# Stepwise mutation of a minibinder against a bacterial ACT domain-containing protein

The starting design, a helical minibinder of 94 residues, could not be placed with confidence on its target, a bacterial ACT domain-containing protein. All structures and binding effects described here were computed; none were measured.

Target sequence: IDPLLLGKVVTHGLAAAGRYLALRVILPDTPGGLASLLILVADAGANVIDVAHARTSPRLNMDEVEVHLQLATRGPEHATDVLARLAAAGYATSLMPDRWIE

Starting binder sequence: NPPLPGETPEERRQRLNLYEDVIDIARAARRSLRDYRRLRHSAKGEFFRDRLQKWLIIVKGAYKSLAESPPTPRARRLLRRLERLIRAMERALQ

Co-folded model of the target and the binder:
């Protein structure tokens, strides 16, 4: 666990070390959906570097919202754990290119 | 939280969900601020600072979404609470 390194490492360095995770998450139209997602990520130990909310997409059902997350993790094992926790909670996720900027 | 003039049931549900999202985000952001204030001088201070910086971005995004919603008395009260929270977070990060 290296929280000090997260504070001093640029996004490029995190990616090179396998500590960067960029996700697209589809949220249902449910009460507290966004807060629940962010809390789950925080509880999994990932640091939220950036978040972007995409409310409409041609690929989405009418009652869904798309959120883009950039996370700092402790490494590939931790990233796998974060993805597993999201899946277990019922979130549909996909990996994103490292070019998403808010 | 009665329906607004011309508001469909779906629009009302979406509006109420937004208020709940804002409340939840503000609560989590306040926890992050409290943790940073307690631990800023510890060996882990930089980690908590980075986390707080990310929460500040999230809260500002939530503020924008709420400000774009219908200007109800509840929305106005929540906006004022978010403004105070943002100011506190910015002050702590100075």
């Amino acid at each position: 666990i290296d929280p000090l390194l997260l504070g001093k490492v640029v996004t490029h360095g995190l990616a090179a070390a396998g500590r960067y995770l960029a996700l697209r998450v589809i949220l249902p139209d449910t009460p507290g959906g966004l807060a629940s997602l962010l809390i789950l990520v925080a509880d999994a130990g990932a640091n939220v570097i950036d978040v972007a909310h995409a409310r409409t997409s041609p690929r989405l059902n009418m009652d869904e919202v798309e959120v883009h997350l950039q996370l700092a993790t402790r490494g590939p094992e931790h990233a796998t754990d974060v993805l597993a926790r999201l899946a277990a909670a019922g979130y549909a996720t996909s990996l994103m290119p490292d070019r998403w900027i808010e | 939280n009665p329906p607004l003039p011309g508001e469909t049931p779906e629009e009302r549900r979406q509006r109420l969900n937004l208020y709940e999202d804002v409340i939840d985000i503000a609560r989590a952001a306040r926890r992050s601020l409290r943790d940073y204030r307690r631990l800023r001088h510890s060996a882990k201070g930089e980690f908590f600072r980075d986390r707080l910086q990310k929460w500040l971005i999230i809260v500002k995004g939530a503020y924008k979404s709420l400000a774009e919603s219908p200007p109800t008395p509840r929305a106005r009260r929540l906006l004022r609470r978010l403004e105070r929270l943002i100011r506190a977070m910015e002050r702590a990060l100075q």

Each step mutated the best design so far, called the reference, and was compared with it. Mutations are always in the binder, and target residues are identified as such.

## 1. R51L/I58L

Variant R51L/I58L showed a predicted loss in affinity relative to the starting design. Both positions lay in helix 2, where one mutation removed a positive charge and the other reshaped a hydrophobic side chain. Neither design had a reliable placement, so contacts could not explain the loss. The starting design remained the reference.

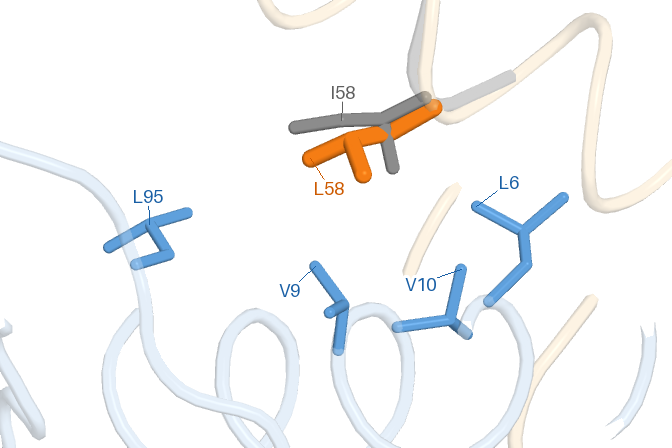
I58L near target L6, V9, V10 and L95, with the old binder laid onto the new pose; close-ups show the old side chain in gray, the new one in orange and target residues in blue. Only one of the repeated predictions is pictured each time, with dashes for its possible hydrogen bonds; the text goes by what most predictions agree on, which may be fewer bonds.

## 2. K44R/F47L

K44R/F47L left predicted binding about where it was. K44R kept a positive charge in a loop, while F47L replaced an aromatic ring in helix 2 with a smaller aliphatic group. The binding mode stayed uncertain, and neither mutation was kept.

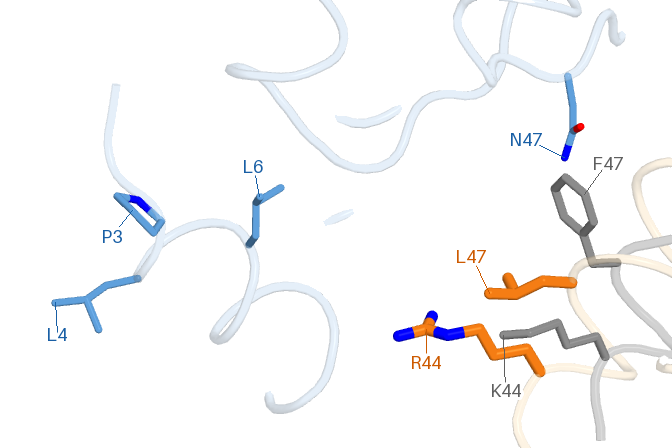
K44R and F47L, with target P3, L4, L6 and N47.

## 3. I57N/S65I

In silico, the affinity of I57N/S65I improved greatly over the reference, and a well-defined pose emerged. In helix 2, I65 packed against target V51, A52 and H53, while N57 only grazed target N47 and V48. Isoleucine plausibly supplied a nonpolar surface that serine lacked against this target strand, although the two mutations were not separated. The variant became the reference.

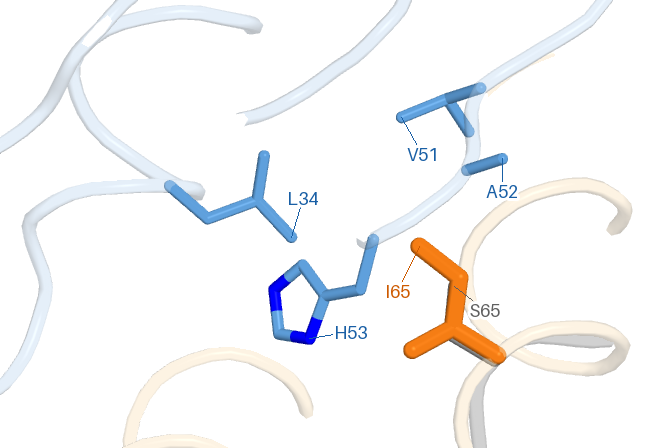
S65I with target L34, V51, A52 and H53, the old binder laid onto the new pose.

## 4. I65T/R74E

I65T/R74E was predicted to be strongly detrimental to binding, and the pose became uncertain. I65 had rested on target V51, A52 and H53, whereas R74, in helix 3, had made no consistent contact. Threonine is branched like isoleucine but smaller and more polar, so poorer packing was a likely cause, though the charge reversal may have contributed. The reference was retained.

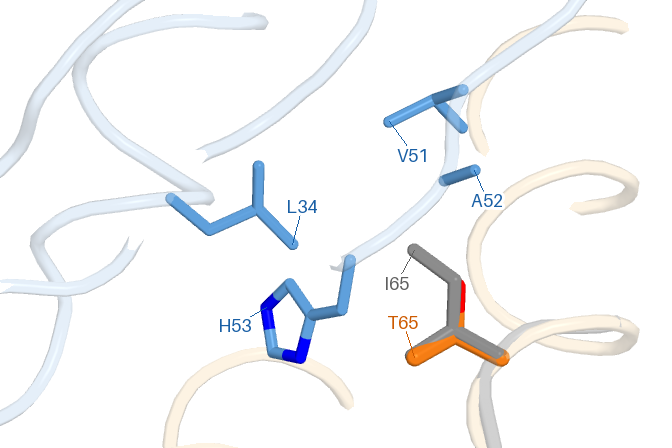
I65T with target L34, V51, A52 and H53, the variant laid onto the earlier design's pose.

## 5. K54R

Between K54R and the reference, the computed binding advantage went to the variant. K54, in helix 2, had packed on target G45, A46 and N47. Arginine kept the contacts with G45 and N47 and added a hydrogen bond to the backbone of target A42. Its longer reach and additional donors probably suited the carbonyls exposed where the target helix ends. K54R was carried forward.

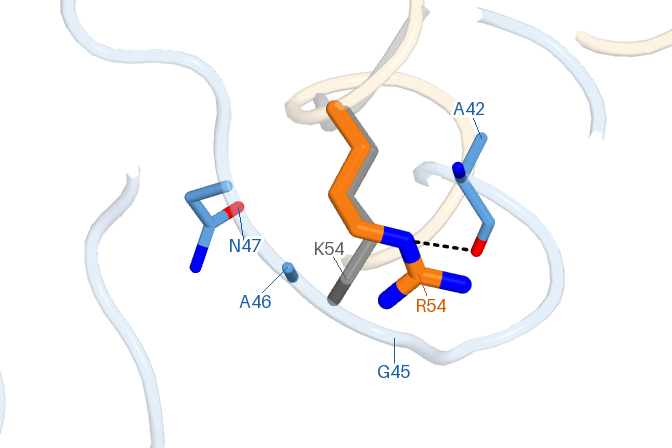
K54R with target A42, G45, A46 and N47.

## 6. E11D/K64E

Variant E11D/K64E suffered a large loss in predicted affinity. K64, in helix 2, had formed a salt bridge with target D50 and a hydrogen bond to the backbone of target V51. Glutamate lost both and put a negative charge near D50. Position 11, in helix 1, had no lasting contact in either form, making this repulsion the likelier explanation. Both mutations were discarded.

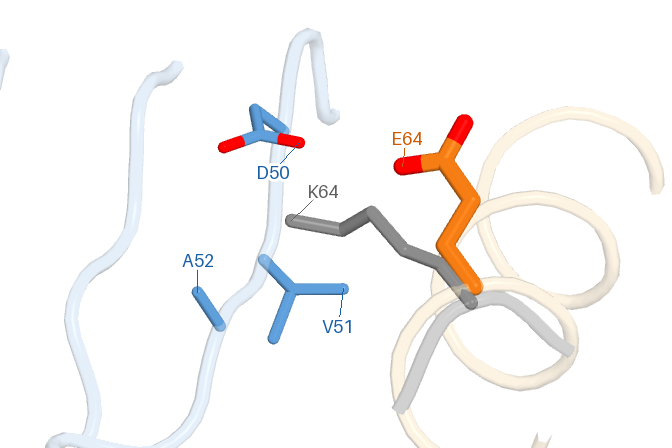
K64E with target D50, V51 and A52.

## 7. Q14M/A28E

The modelled consequence of Q14M/A28E was strengthened binding. In helix 1, Q14 had packed on target V65, and methionine kept that contact while also reaching target D29. A28 had made no regular contact, but glutamate lay against target I39, presumably through its methylene groups. Either extension of the interface could have helped, and both entered the reference.

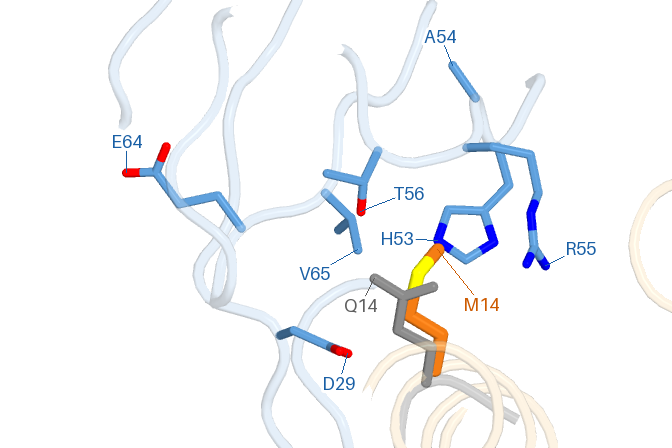
Q14M with target D29, H53, A54, R55, T56, E64 and V65.

## 8. E20V/D21K

The computed affinity of E20V/D21K fell far below that of the reference, and no dependable pose remained. In helix 1, E20 had packed on target P31, and D21 had hydrogen-bonded to the backbone of target G32, G33, L34 and A35. These residues lead into a target helix, whose first turn offers free amide NH groups and a partial positive charge. Aspartate can cap such a site and lysine cannot, which suggested D21K as the main cause. The pair was rejected.

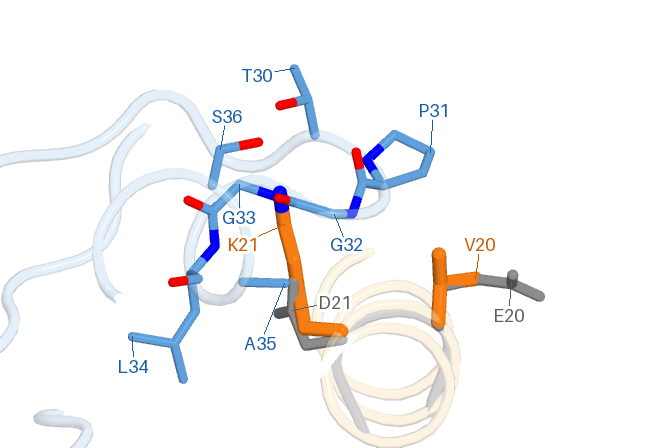
E20V and D21K with target T30 through S36, the variant laid onto the earlier design's pose.

## 9. D21M/I58L

D21M/I58L was expected to be very unfavorable for binding, and the variant lacked a clear placement. Methionine could not replace the hydrogen bonds of D21 to the target's G32–A35 backbone. I58 had packed on target L38 and V48, and the different branching of leucine may also have disturbed that fit. The effects could not be separated, and the reference stood.

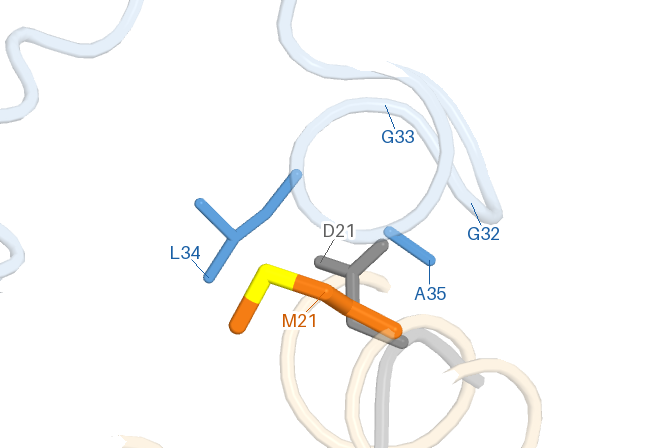
D21M with target G32, G33, L34 and A35, the variant laid onto the earlier design's pose.

## 10. D21N/R54L

Against D21N/R54L, the reference held a wide advantage in predicted binding. The variant's pose was unresolved. Asparagine nearly matches aspartate in shape, but it is neutral and trades an acceptor oxygen for a donor group, probably making a weaker cap. Leucine, meanwhile, could not reproduce the hydrogen bond from R54 to target A42. Either loss might have been decisive, and neither mutation was adopted.

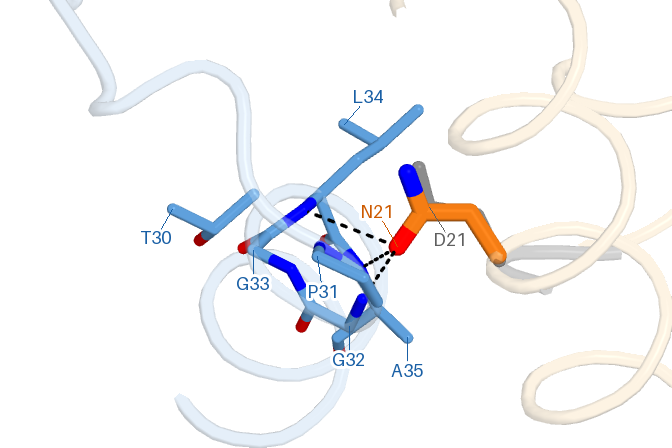
D21N with target T30, P31, G32, G33, L34 and A35.

## 11. E10Q/I25V/K64R

Variant E10Q/I25V/K64R showed a steep drop in modelled affinity and could not be positioned reliably. In helix 1, E10 had packed on target M62 and I25 on target A35, while K64 in helix 2 had engaged target D50 and V51. All three substitutions were conservative, and the old contacts did not explain so large an effect. The reference was unchanged.

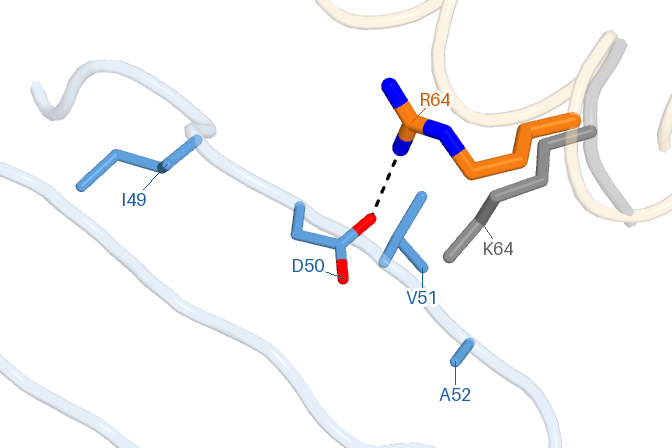
K64R with target I49, D50, V51 and A52.

## 12. I25V

On its own, I25V preserved predicted binding. Valine packed on target A35 as isoleucine had, so the extra carbon appeared dispensable. This pointed to E10Q, K64R or a combined effect as the source of the loss in step 11. With no gain from the change, I25 was kept.

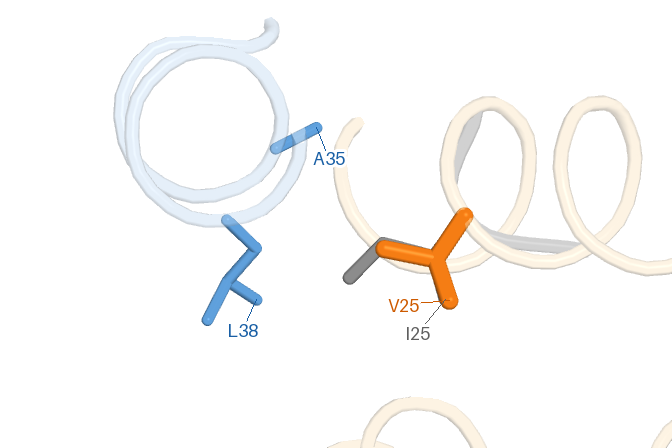
I25V with target A35 and L38.

## 13. E10K/A62E

In silico, the affinity of E10K/A62E declined relative to the reference. K10 still packed on target M62 and added hydrogen bonds to the backbone of target M62 and E64. In helix 2, A62 had lightly touched target V51, and glutamate brushed target L34 and L38 as well. Elsewhere, M14 lost contact with target D29, and I65 with target H53. A carboxylate beside hydrophobic residues, together with the lost packing, may have outweighed the new bonds. The variant was set aside.

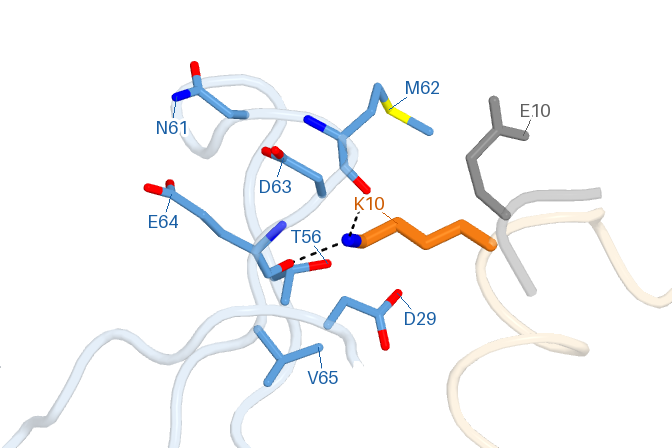
E10K with target D29, T56, N61, M62, D63, E64 and V65.

## 14. R30E/R54K/I65S

R30E/R54K/I65S was predicted to harm binding severely, and the binder shifted on the target. Position 30, in helix 1, made no persistent contact before or after. K54 packed on target A42 without arginine's hydrogen bond, and S65 exchanged the packing of isoleucine for a hydrogen bond to the backbone of target V51.

Binder D21 gained packing and a hydrogen bond with target H53, and binder R51 reached target I39. However, E10 left target M62, and M14 left target D29 and V65. Reversing two previously adopted mutations probably loosened the arrangement, and the reference was retained.

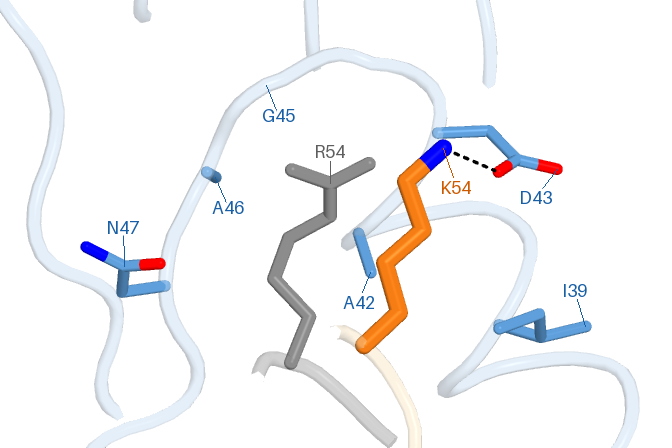
R54K with target I39, A42, D43, G45, A46 and N47.

## 15. L18M/K64Y

In the comparison with L18M/K64Y, computed binding heavily favored the reference. The variant had no settled pose. L18, in helix 1, had only skimmed target H53, whereas K64 had paired with target D50, a salt bridge that tyrosine cannot form. Glutamate, arginine and tyrosine at position 64 had all accompanied large losses, suggesting that lysine's shape mattered as well as its charge, although none was tested alone. Neither mutation was kept.

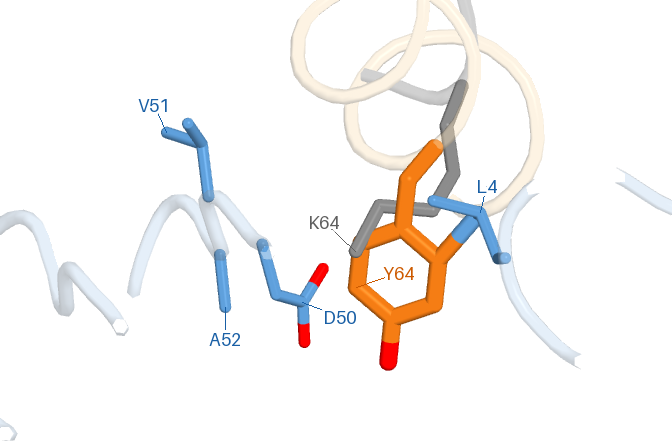
K64Y with target L4, D50, V51 and A52.

## 16. L18F/E20V/G61N

Variant L18F/E20V/G61N gained predicted affinity. The larger ring of F18 turned a marginal contact into packing on target L34 and H53. V20 packed on target P31 as glutamate had, further implicating D21K in step 8. In helix 2, G61 had scarcely reached target V51, but asparagine hydrogen-bonded to the backbone of target I49 and V51 and packed on D50 and V51. Its amide, both donor and acceptor, seemed well suited to an exposed strand edge.

Binder N57 also gained a hydrogen bond to target N47. M14 lost its contact with target D29, I65 its contact with target A52, and K64 its hydrogen bond to target V51. No single mutation could be credited, and all three were adopted.

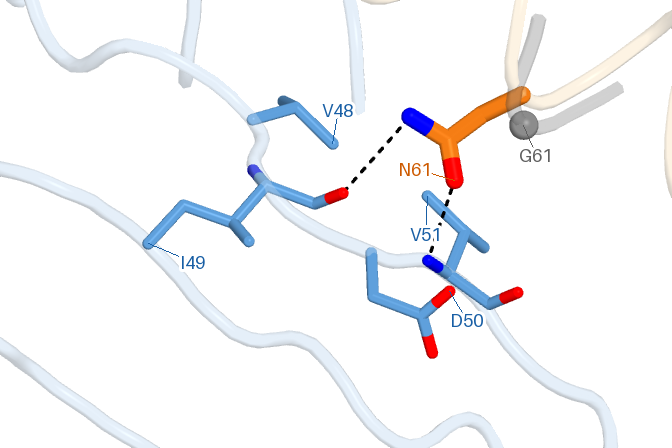
G61N with target V48, I49, D50 and V51.

## Final design

The step 16 variant was the best overall, carrying Q14M/L18F/E20V/A28E/K54R/I57N/G61N/S65I. It had a confidently modelled interface and far better predicted binding than the starting design.

Final binder sequence: NPPLPGETPEERRMRLNFYVDVIDIAREARRSLRDYRRLRHSAKGEFFRDRLQRWLNIVKNAYKILAESPPTPRARRLLRRLERLIRAMERALQ

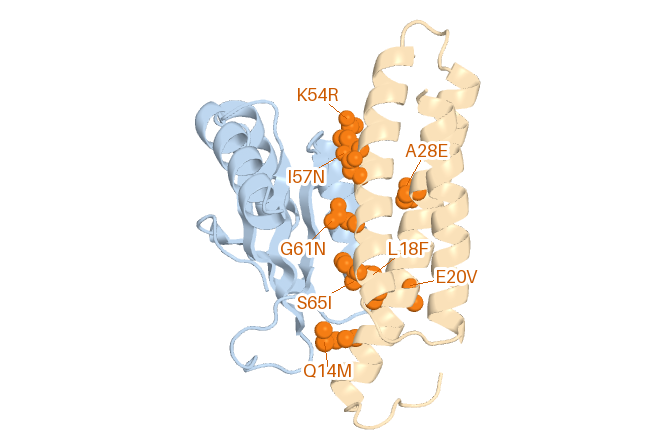
The final complex, with the target in pale blue, the binder in pale orange and side chains that differ from the start as orange spheres.

## What the predictions favored

Along helix 1, the predictions favored aspartate at position 21, capping the target helix at G32–A35. Nearby, R13 formed a salt bridge with target D29 and bonded to the backbone of target M62, while N17 hydrogen-bonded to D29. Neither was varied. Packing came from E10 on target M62, F18 on target L34 and H53, V20 on target P31, D24 and I25 on target A35, and E28 on target I39. Valine served equally well at position 25.

Along helix 2, they favored arginine at 54 for the backbone of target A42, asparagines at 57 and 61 for target N47 and the I49–V51 strand edge, and lysine at 64 for target D50. Hydrophobic side chains completed the interface, with W55 on target I39 and A42, I58 on target L38 and V48, and I65 on target V51.

The predictions argued against replacing D21 or K64, even conservatively, and against leucine at 54 or 58, small polar residues at 65, and negative charge near target D50 or the L34/L38 patch. These cautions were inferred from combined mutations, since only K54R and I25V were examined alone.